The site on this TIGR00725 family protein poses a problem of mixed chemistry. Its helices present aliphatic side chains and a tyrosine ring among polar and charged groups, so a binder has to cover nonpolar surface while accommodating neighbours that are costly to take out of water.

The target sequence is: MQIAVIGRGDCSDEEYDMARSVGRLIAEAAGTVCCGGLGGVMEAVSRGAREAGGTTVGILPDTGDGNPYLDVIIRTGMGHARNVILVQSADAVIAVGGGYGTLSEIAVALKIGKPVYGLSTWKIDGVRACATPEEAVSLAVRAGRPSRPSRSPQGRGGPS

The starting design, an 87-residue minibinder, is: SPGSPFTPGDFAEAREVFAEPAEEFSDPDDLIDVLAILFKQILKVVENEEQMETLKRVAVEALMDSGWSREEGRENVKRALEKVAAQ

Co-folded model of the target and the binder:
């Protein structure tokens, strides 16, 4: 399963630490981190995932190398348009922190119909506000798991 | 901190908010849906008519930079604002 993490390239130390925890938790859940591949939140989540032995994918707006924690570097050269690729590739989206780039990416995710979980971010109808990285990752991972074929004969499959 | 995403300097930065979906969507109906989501949030912190006119101008200019004509840009912004007002 693939979890997109979005946030500012020039984030605060608190946002950095939060995003690093998100990355670690996604990797611990055997998820793949996808991001815009640059600094700040994108770097922190890539770092946290790599530290936990997870896979990181950067979908870059240019043709550079991105942050030093990416395993897979997709050099789109498409500028902002690469955000549609990032969002469509995700099973769920976690937004960390505020900022206008983050607001724009949230709006795109909601339009495409992806589940969005927010940590210290914009309060928007359709975004599930989460109090902790653990809550956000748990919900995102559950939403990203295939649940269409029920795994329980008597139970109801929820999104996972 | 004050909690407003728009300070006096933020309108100079607000152009990026509109430029991203203008590059991402070629169907005006899809773009209008995204713009309405954005305007719904941004209008919460617009305090006066001068800020409102600046916001509209910045949005149209961002669409034009992304390849929309002036007429298309104005129409898309108008329809997005109408969509917000109807909610």
């Amino acid at each position: 399963m693939q979890i997109a993490v979005i946030g500012r390239g020039d984030c605060s130390d608190e946002e950095y630490d939060m995003a690093r925890s998100v990355g670690r938790l996604i990797a611990e859940a055997a998820g793949t981190v996808c991001c815009g591949g640059l600094g700040g939140v994108m770097e922190a989540v890539s770092r946290g995932a790599r530290e936990a032995g997870g896979t990181t994918v950067g979908i870059l707006p240019d043709t550079g190398d991105g942050n030093p924690y990416l395993d897979v570097i997709i050099r789109t050269g498409m500028g902002h348009a690469r955000n549609v690729i990032l969002v469509q590739s995700a099973d769920a989206v976690i937004a960390v922190g505020g900022g206008y780039g983050t607001l724009s990416e949230i709006a795109v995710a909601l339009k495409i119909g992806k589940p969005v979980y927010g940590l210290s971010t914009w309060k928007i109808d359709g975004v599930r506000a989460c109090a902790t990285p653990e809550e956000a990752v748990s919900l995102a991972v559950r939403a990203g798991r295939p649940s269409r074929p029920s795994r329980s004969p008597q139970g109801r499959g929820g999104p996972s | 901190s004050p909690g407003s995403p728009f300070t006096p300097g933020d309108f100079a930065e607000a152009r990026e908010v509109f430029a991203e979906p203008a590059e991402e969507f070629s169907d005006p109906d899809d773009l209008i849906d995204v713009l309405a989501i954005l305007f719904k949030q941004i209008l919460k912190v617009v305090e006066n008519e001068e800020q409102m006119e600046t916001l509209k101008r910045v949005a149209v200019e961002a669409l034009m930079d992304s390849g929309w004509s002036r007429e298309e840009g104005r129409e898309n912004v108008k329809r997005a604002l109408e969509k917000v007002a109807a909610q």

All structures and binding effects described here are computed, not measured. Each round applies one or more replacements to the running best and is ranked against it.

## Round 1: E24->H/F25->V

The E24->H/F25->V variant is predicted to bind the target worse than the start. Binder H24 keeps the glutamate's contact with target V84 and adds H80 and A81. In the adjoining binder loop, however, F25 lies against target V108 and K111, whereas valine finds no steady partner. Losing the ring is a plausible cause, though the replacements are not tested separately. Neither is kept.

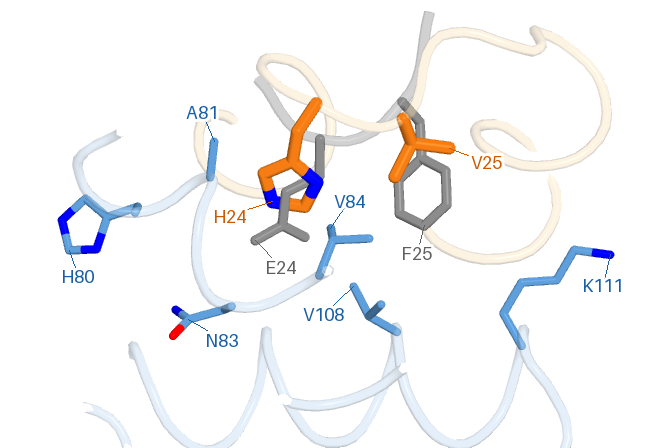
E24->H/F25->V near target H80, V84, V108 and K111, with old side chains gray, new ones orange and target residues blue. Only one of the repeated predictions is pictured each time, with dashes for its possible hydrogen bonds; the description keeps to bonds found in a majority of the models.

## Round 2: E24->I

The predicted effect of E24->I on binding is a large improvement. On the binder's first helix, glutamate touches only target V84, while isoleucine spans V84 and V108. Binder E20 also settles against target N83. A branched hydrocarbon probably suits these valines because it covers them without burying a charge. This variant becomes the running best.

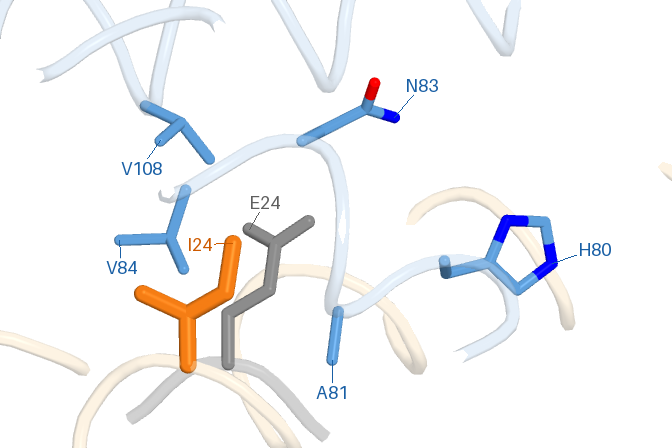
E24->I beside target V84 and V108.

## Round 3: E20->T/V34->T

E20->T/V34->T in the binder is expected to lower affinity sharply. Binder E20 rests against target H80 and hydrogen-bonds to N83 and S104, all of which the shorter threonine only grazes. On the second helix, T34 keeps the valine's contact with target A107 but loses K111, and binder Q41 parts from target W122. Lost reach at position 20 and added polarity at 34 may both contribute. The running best stands.

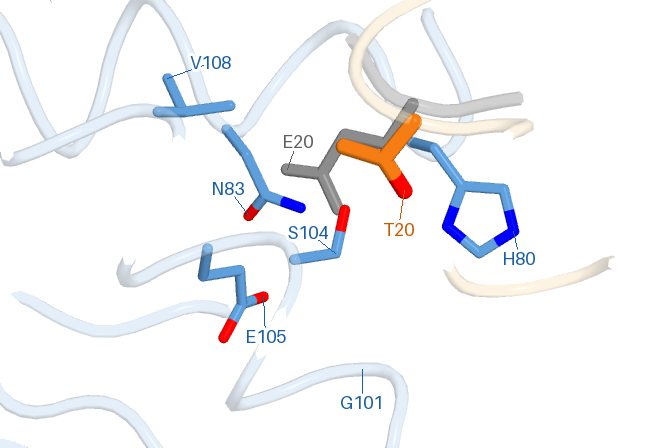
E20->T among target H80, N83, S104 and E105.

## Round 4: P5->N/L38->M

When P5->N/L38->M is applied, binding should strengthen. On the binder's second helix, M38 keeps the leucine's contact with target L103 and exchanges A107 for S104, while binder I42 gains contact with L103. Loop position 5 has no steady target contact as either residue. This points to the flexible methionine fitting better around L103, although its effect is not isolated. Both replacements are carried forward.

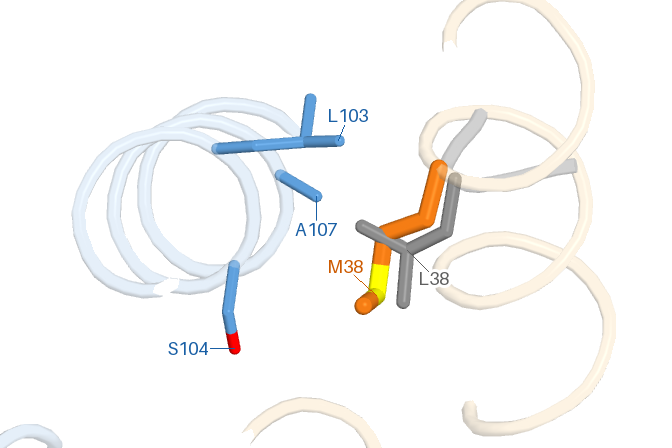
L38->M beside target L103, S104 and A107.

## Round 5: E20->K/F25->R

The pair E20->K/F25->R falls far below the running best in predicted binding. Binder K20 turns a like-charge approach to target E105 into a salt bridge and hydrogen-bonds to the G101 backbone, but gives up the bonds to N83 and S104. Binder R25 loses the phenylalanine's hold on target V108 and K111. The pose shifts, and the backbone hydrogen bond from binder V17 to target S104 disappears. The new salt bridge apparently cannot repay these losses, and the pair is dropped.

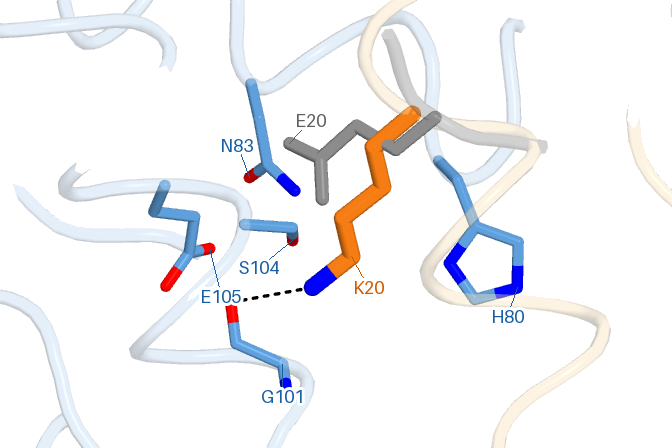
E20->K among target N83, G101, S104 and E105.

## Round 6: E16->Y/I42->M

With E16->Y/I42->M, modelled binding holds about steady. Binder E16 scarcely reaches target H80, whereas tyrosine lies against H80 and G101. Binder M42 keeps the isoleucine's contact with target L103 but loses Y100. A gain and a loss may cancel, or both may be minor. The running best is unchanged.

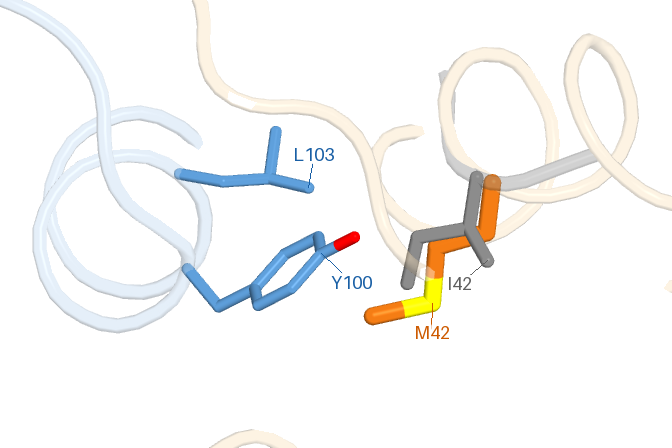
I42->M beside target Y100 and L103.

## Round 7: Q41->M

For the Q41->M variant, the prediction is weaker binding. On the binder's second helix, both side chains fit against target L103, W122 and I124, but only glutamine hydrogen-bonds to the K123 backbone. This suggests that the edge of the target loop prefers a polar partner to a thioether. Q41 stays.

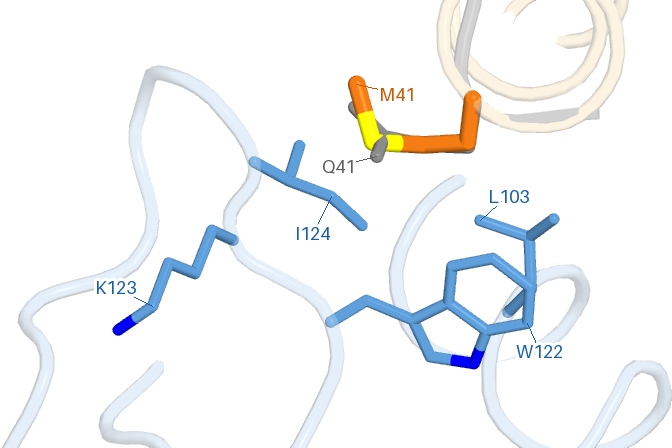
Q41->M against target L103, W122, K123 and I124.

## Round 8: D10->V/E23->A

Judged against the running best, the computed effect of D10->V/E23->A on binding is an improvement. Both positions lie on the binder's first helix. V10 loses the aspartate's contact with target Y100, and A23 touches target A81 where glutamate touched H80. Binder E20 comes against target E105 and loses its hydrogen bond to S104. These contacts do not readily explain the gain, though shedding acidic groups may make the surface easier to desolvate. Both replacements are kept.

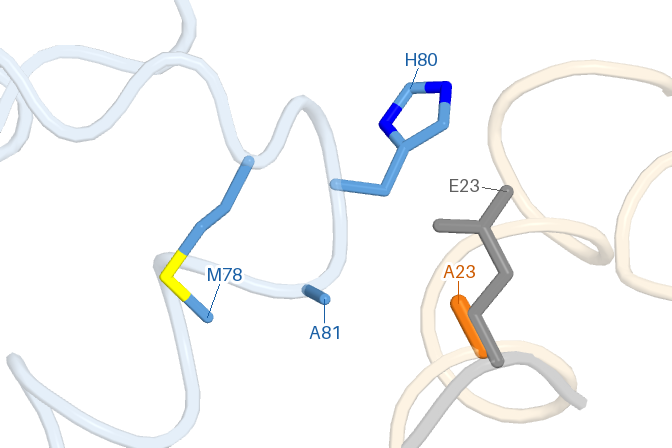
E23->A near target M78, H80 and A81.

## Round 9: I37->M

I37->M in the binder is expected to leave affinity about where it is. On the second helix, methionine retains the isoleucine's contact with target A107 and extends to L110. The added packing may be offset by the cost of ordering a flexible chain. I37 is retained.

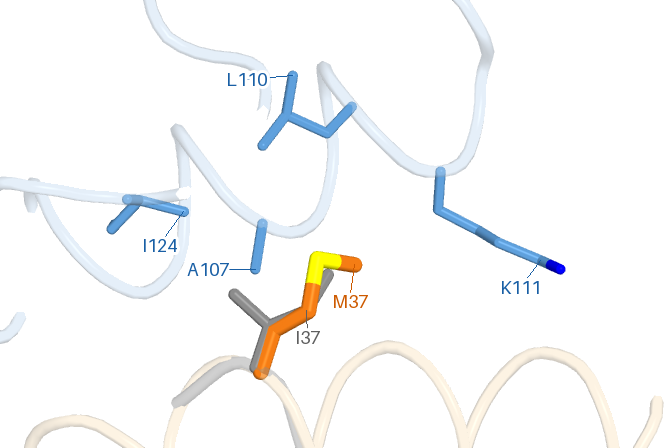
I37->M beside target A107 and L110.

## Round 10: E16->H/V34->L

Once E16->H/V34->L is introduced, binding should weaken greatly. Binder H16 adds a hydrogen bond to its contact with target H80, and L34 touches target A107, V108 and K111 just as valine does. The losses lie elsewhere: binder I24 and F25 both leave target V108, and E20 leaves target E105. The larger leucine may crowd its neighbours off the nonpolar patch, though a role for H16 cannot be excluded. Neither is adopted.

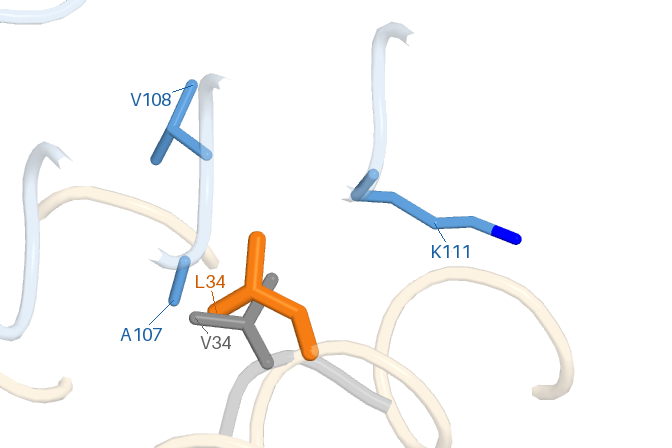
V34->L against target A107, V108 and K111.

## Round 11: P21->L

The replacement P21->L underperforms the running best in predicted binding. Proline, in the binder's first helix, only brushes target S104 and V108, while leucine presses on S104. Binder V17 trades its backbone hydrogen bond to S104 for simple packing, and E20 loses its hold on target N83. Binder E13 gains packing and a hydrogen bond at target Y100, seemingly too little to compensate for the disturbed polar contacts. Proline remains.

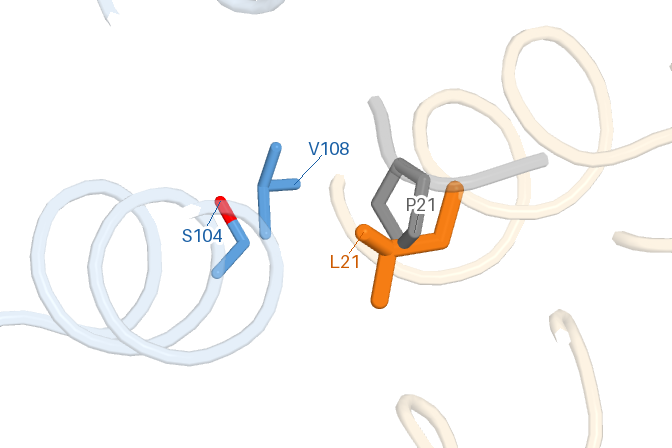
P21->L near target S104 and V108.

## Round 12: F6->L/Q41->E

With F6->L/Q41->E, computed binding stays about level. Binder loop position 6 has no lasting target contact before or after. Binder E41 keeps the packing against target L103, W122 and I124 but lacks the bond to the K123 backbone, and E20 slips from target E105. Set beside Q41->M, this hints that polarity or shape matters more than that particular bond, unless L6 compensates indirectly. The pair is not carried forward.

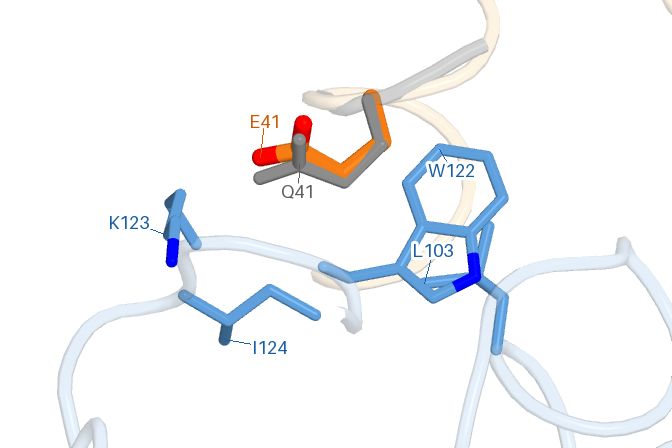
Q41->E against target L103, W122, K123 and I124.

## Round 13: E20->N/D30->E

The E20->N/D30->E variant is predicted to bind less well. Binder N20 still touches target H80 and gains a hydrogen bond to S104, but loses N83 and E105. On the second helix, E30 remains against target K111 without the aspartate's salt bridge. Either loss could matter, and the second illustrates that conserving charge need not conserve geometry. The running best stands.

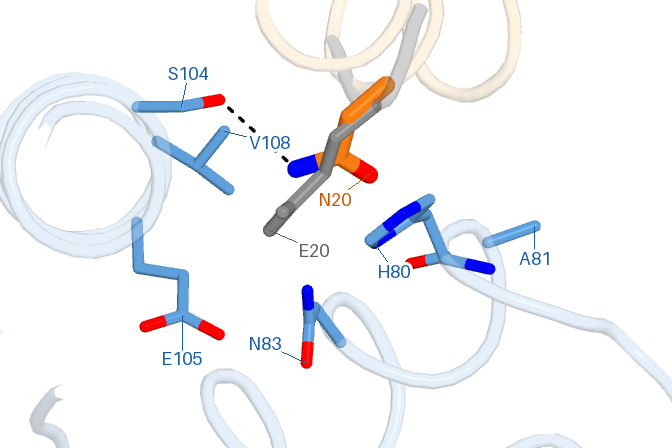
E20->N among target H80, N83, S104 and E105.

## Round 14: A19->L/Q41->F

The modelled effect of A19->L/Q41->F on binding is a reduction. Binder L19 makes fuller contact with target H80 than alanine does, while E20 loses its packing against target E105. Binder F41 covers target L103, W122, K123 and I124 but cannot form the glutamine's hydrogen bond. The result is consistent with a polar preference at position 41, though L19 may share responsibility. Both are set aside.

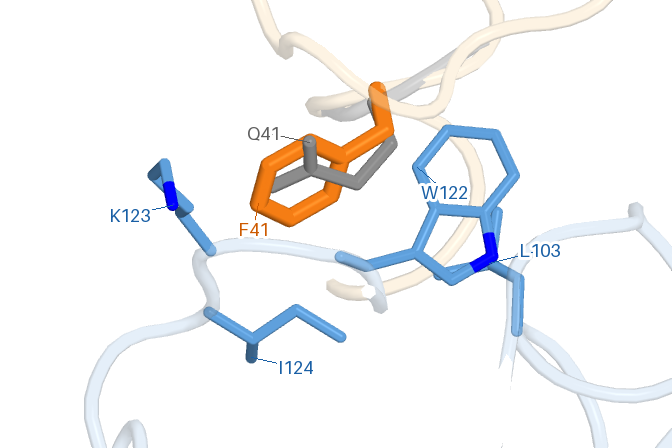
Q41->F against target L103, W122, K123 and I124.

## Round 15: A14->I/V17->A

A14->I/V17->A in the binder is expected to raise affinity. On the first helix, A14 has no steady partner, whereas isoleucine reaches target Y100. A turn away, A17 preserves the valine's contact with Y100 and its backbone hydrogen bond to target S104. Binder E13 gains packing on Y100 and a hydrogen bond to its backbone, and I37 reaches target L110, although E20 draws away from target E105. Moving bulk along the helix plausibly seats the tyrosine better. Both replacements are kept.

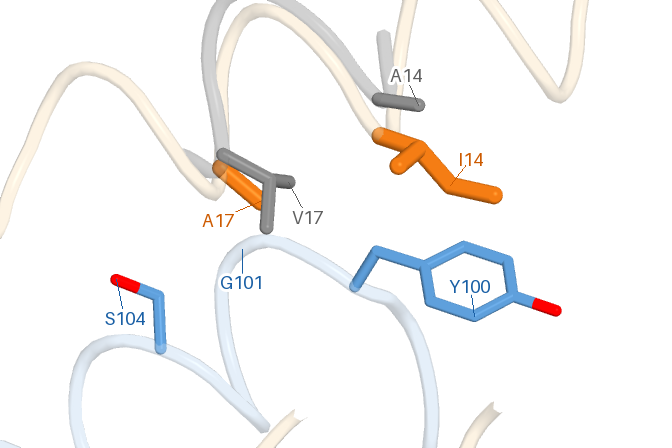
A14->I/V17->A near target Y100, G101 and S104.

## The resulting interface

The overall best design is the round 15 variant, which carries P5->N/D10->V/A14->I/V17->A/E23->A/I24 in place of the starting residues, the last of these being E24->I. It ranks far above the start in predicted binding, and its interface is modelled with confidence.

Its sequence is: SPGSNFTPGVFAEIREAFAEPAAIFSDPDDLIDVLAIMFKQILKVVENEEQMETLKRVAVEALMDSGWSREEGRENVKRALEKVAAQ

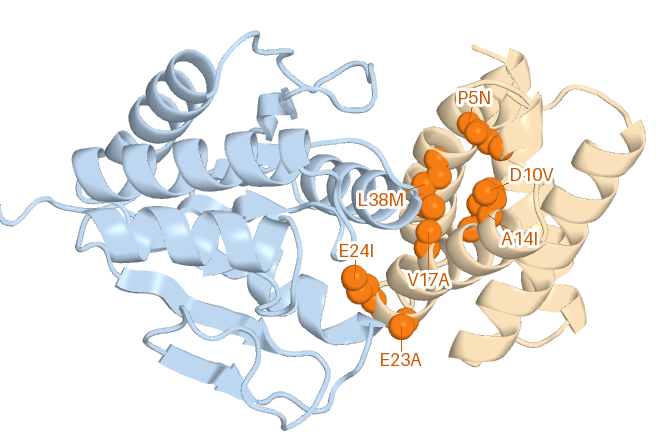
The whole final complex, with the target pale blue, the binder pale orange and side chains that differ from the start as orange spheres.

The predictions favor closely fitted nonpolar cover for the target's helices. Binder I24, the best-supported single replacement, bridges target V84 and V108, with aromatic F25 and compact V34 completing the patch toward K111 and A107. Binder I37, M38 and I42 continue the cover over target L110 and L103. Target Y100 is met by binder I14, a small A17 and, in the final model, V10.

Among polar groups, the predictions favor keeping binder E20 against target H80 and N83 despite the nearby E105, and a polar side chain such as Q41 beside the target's K123 backbone. Salt bridges complete the modelled interface, joining binder D30 and D33 to target K111, binder K40 to target D125, and binder E13 to target R8. The changes to avoid are leucine at binder position 21 and nonpolar side chains at 41. On the less direct evidence of paired replacements, the predictions also disfavor shortening E20 or reversing its charge, removing the F25 ring, and making V34 larger or polar.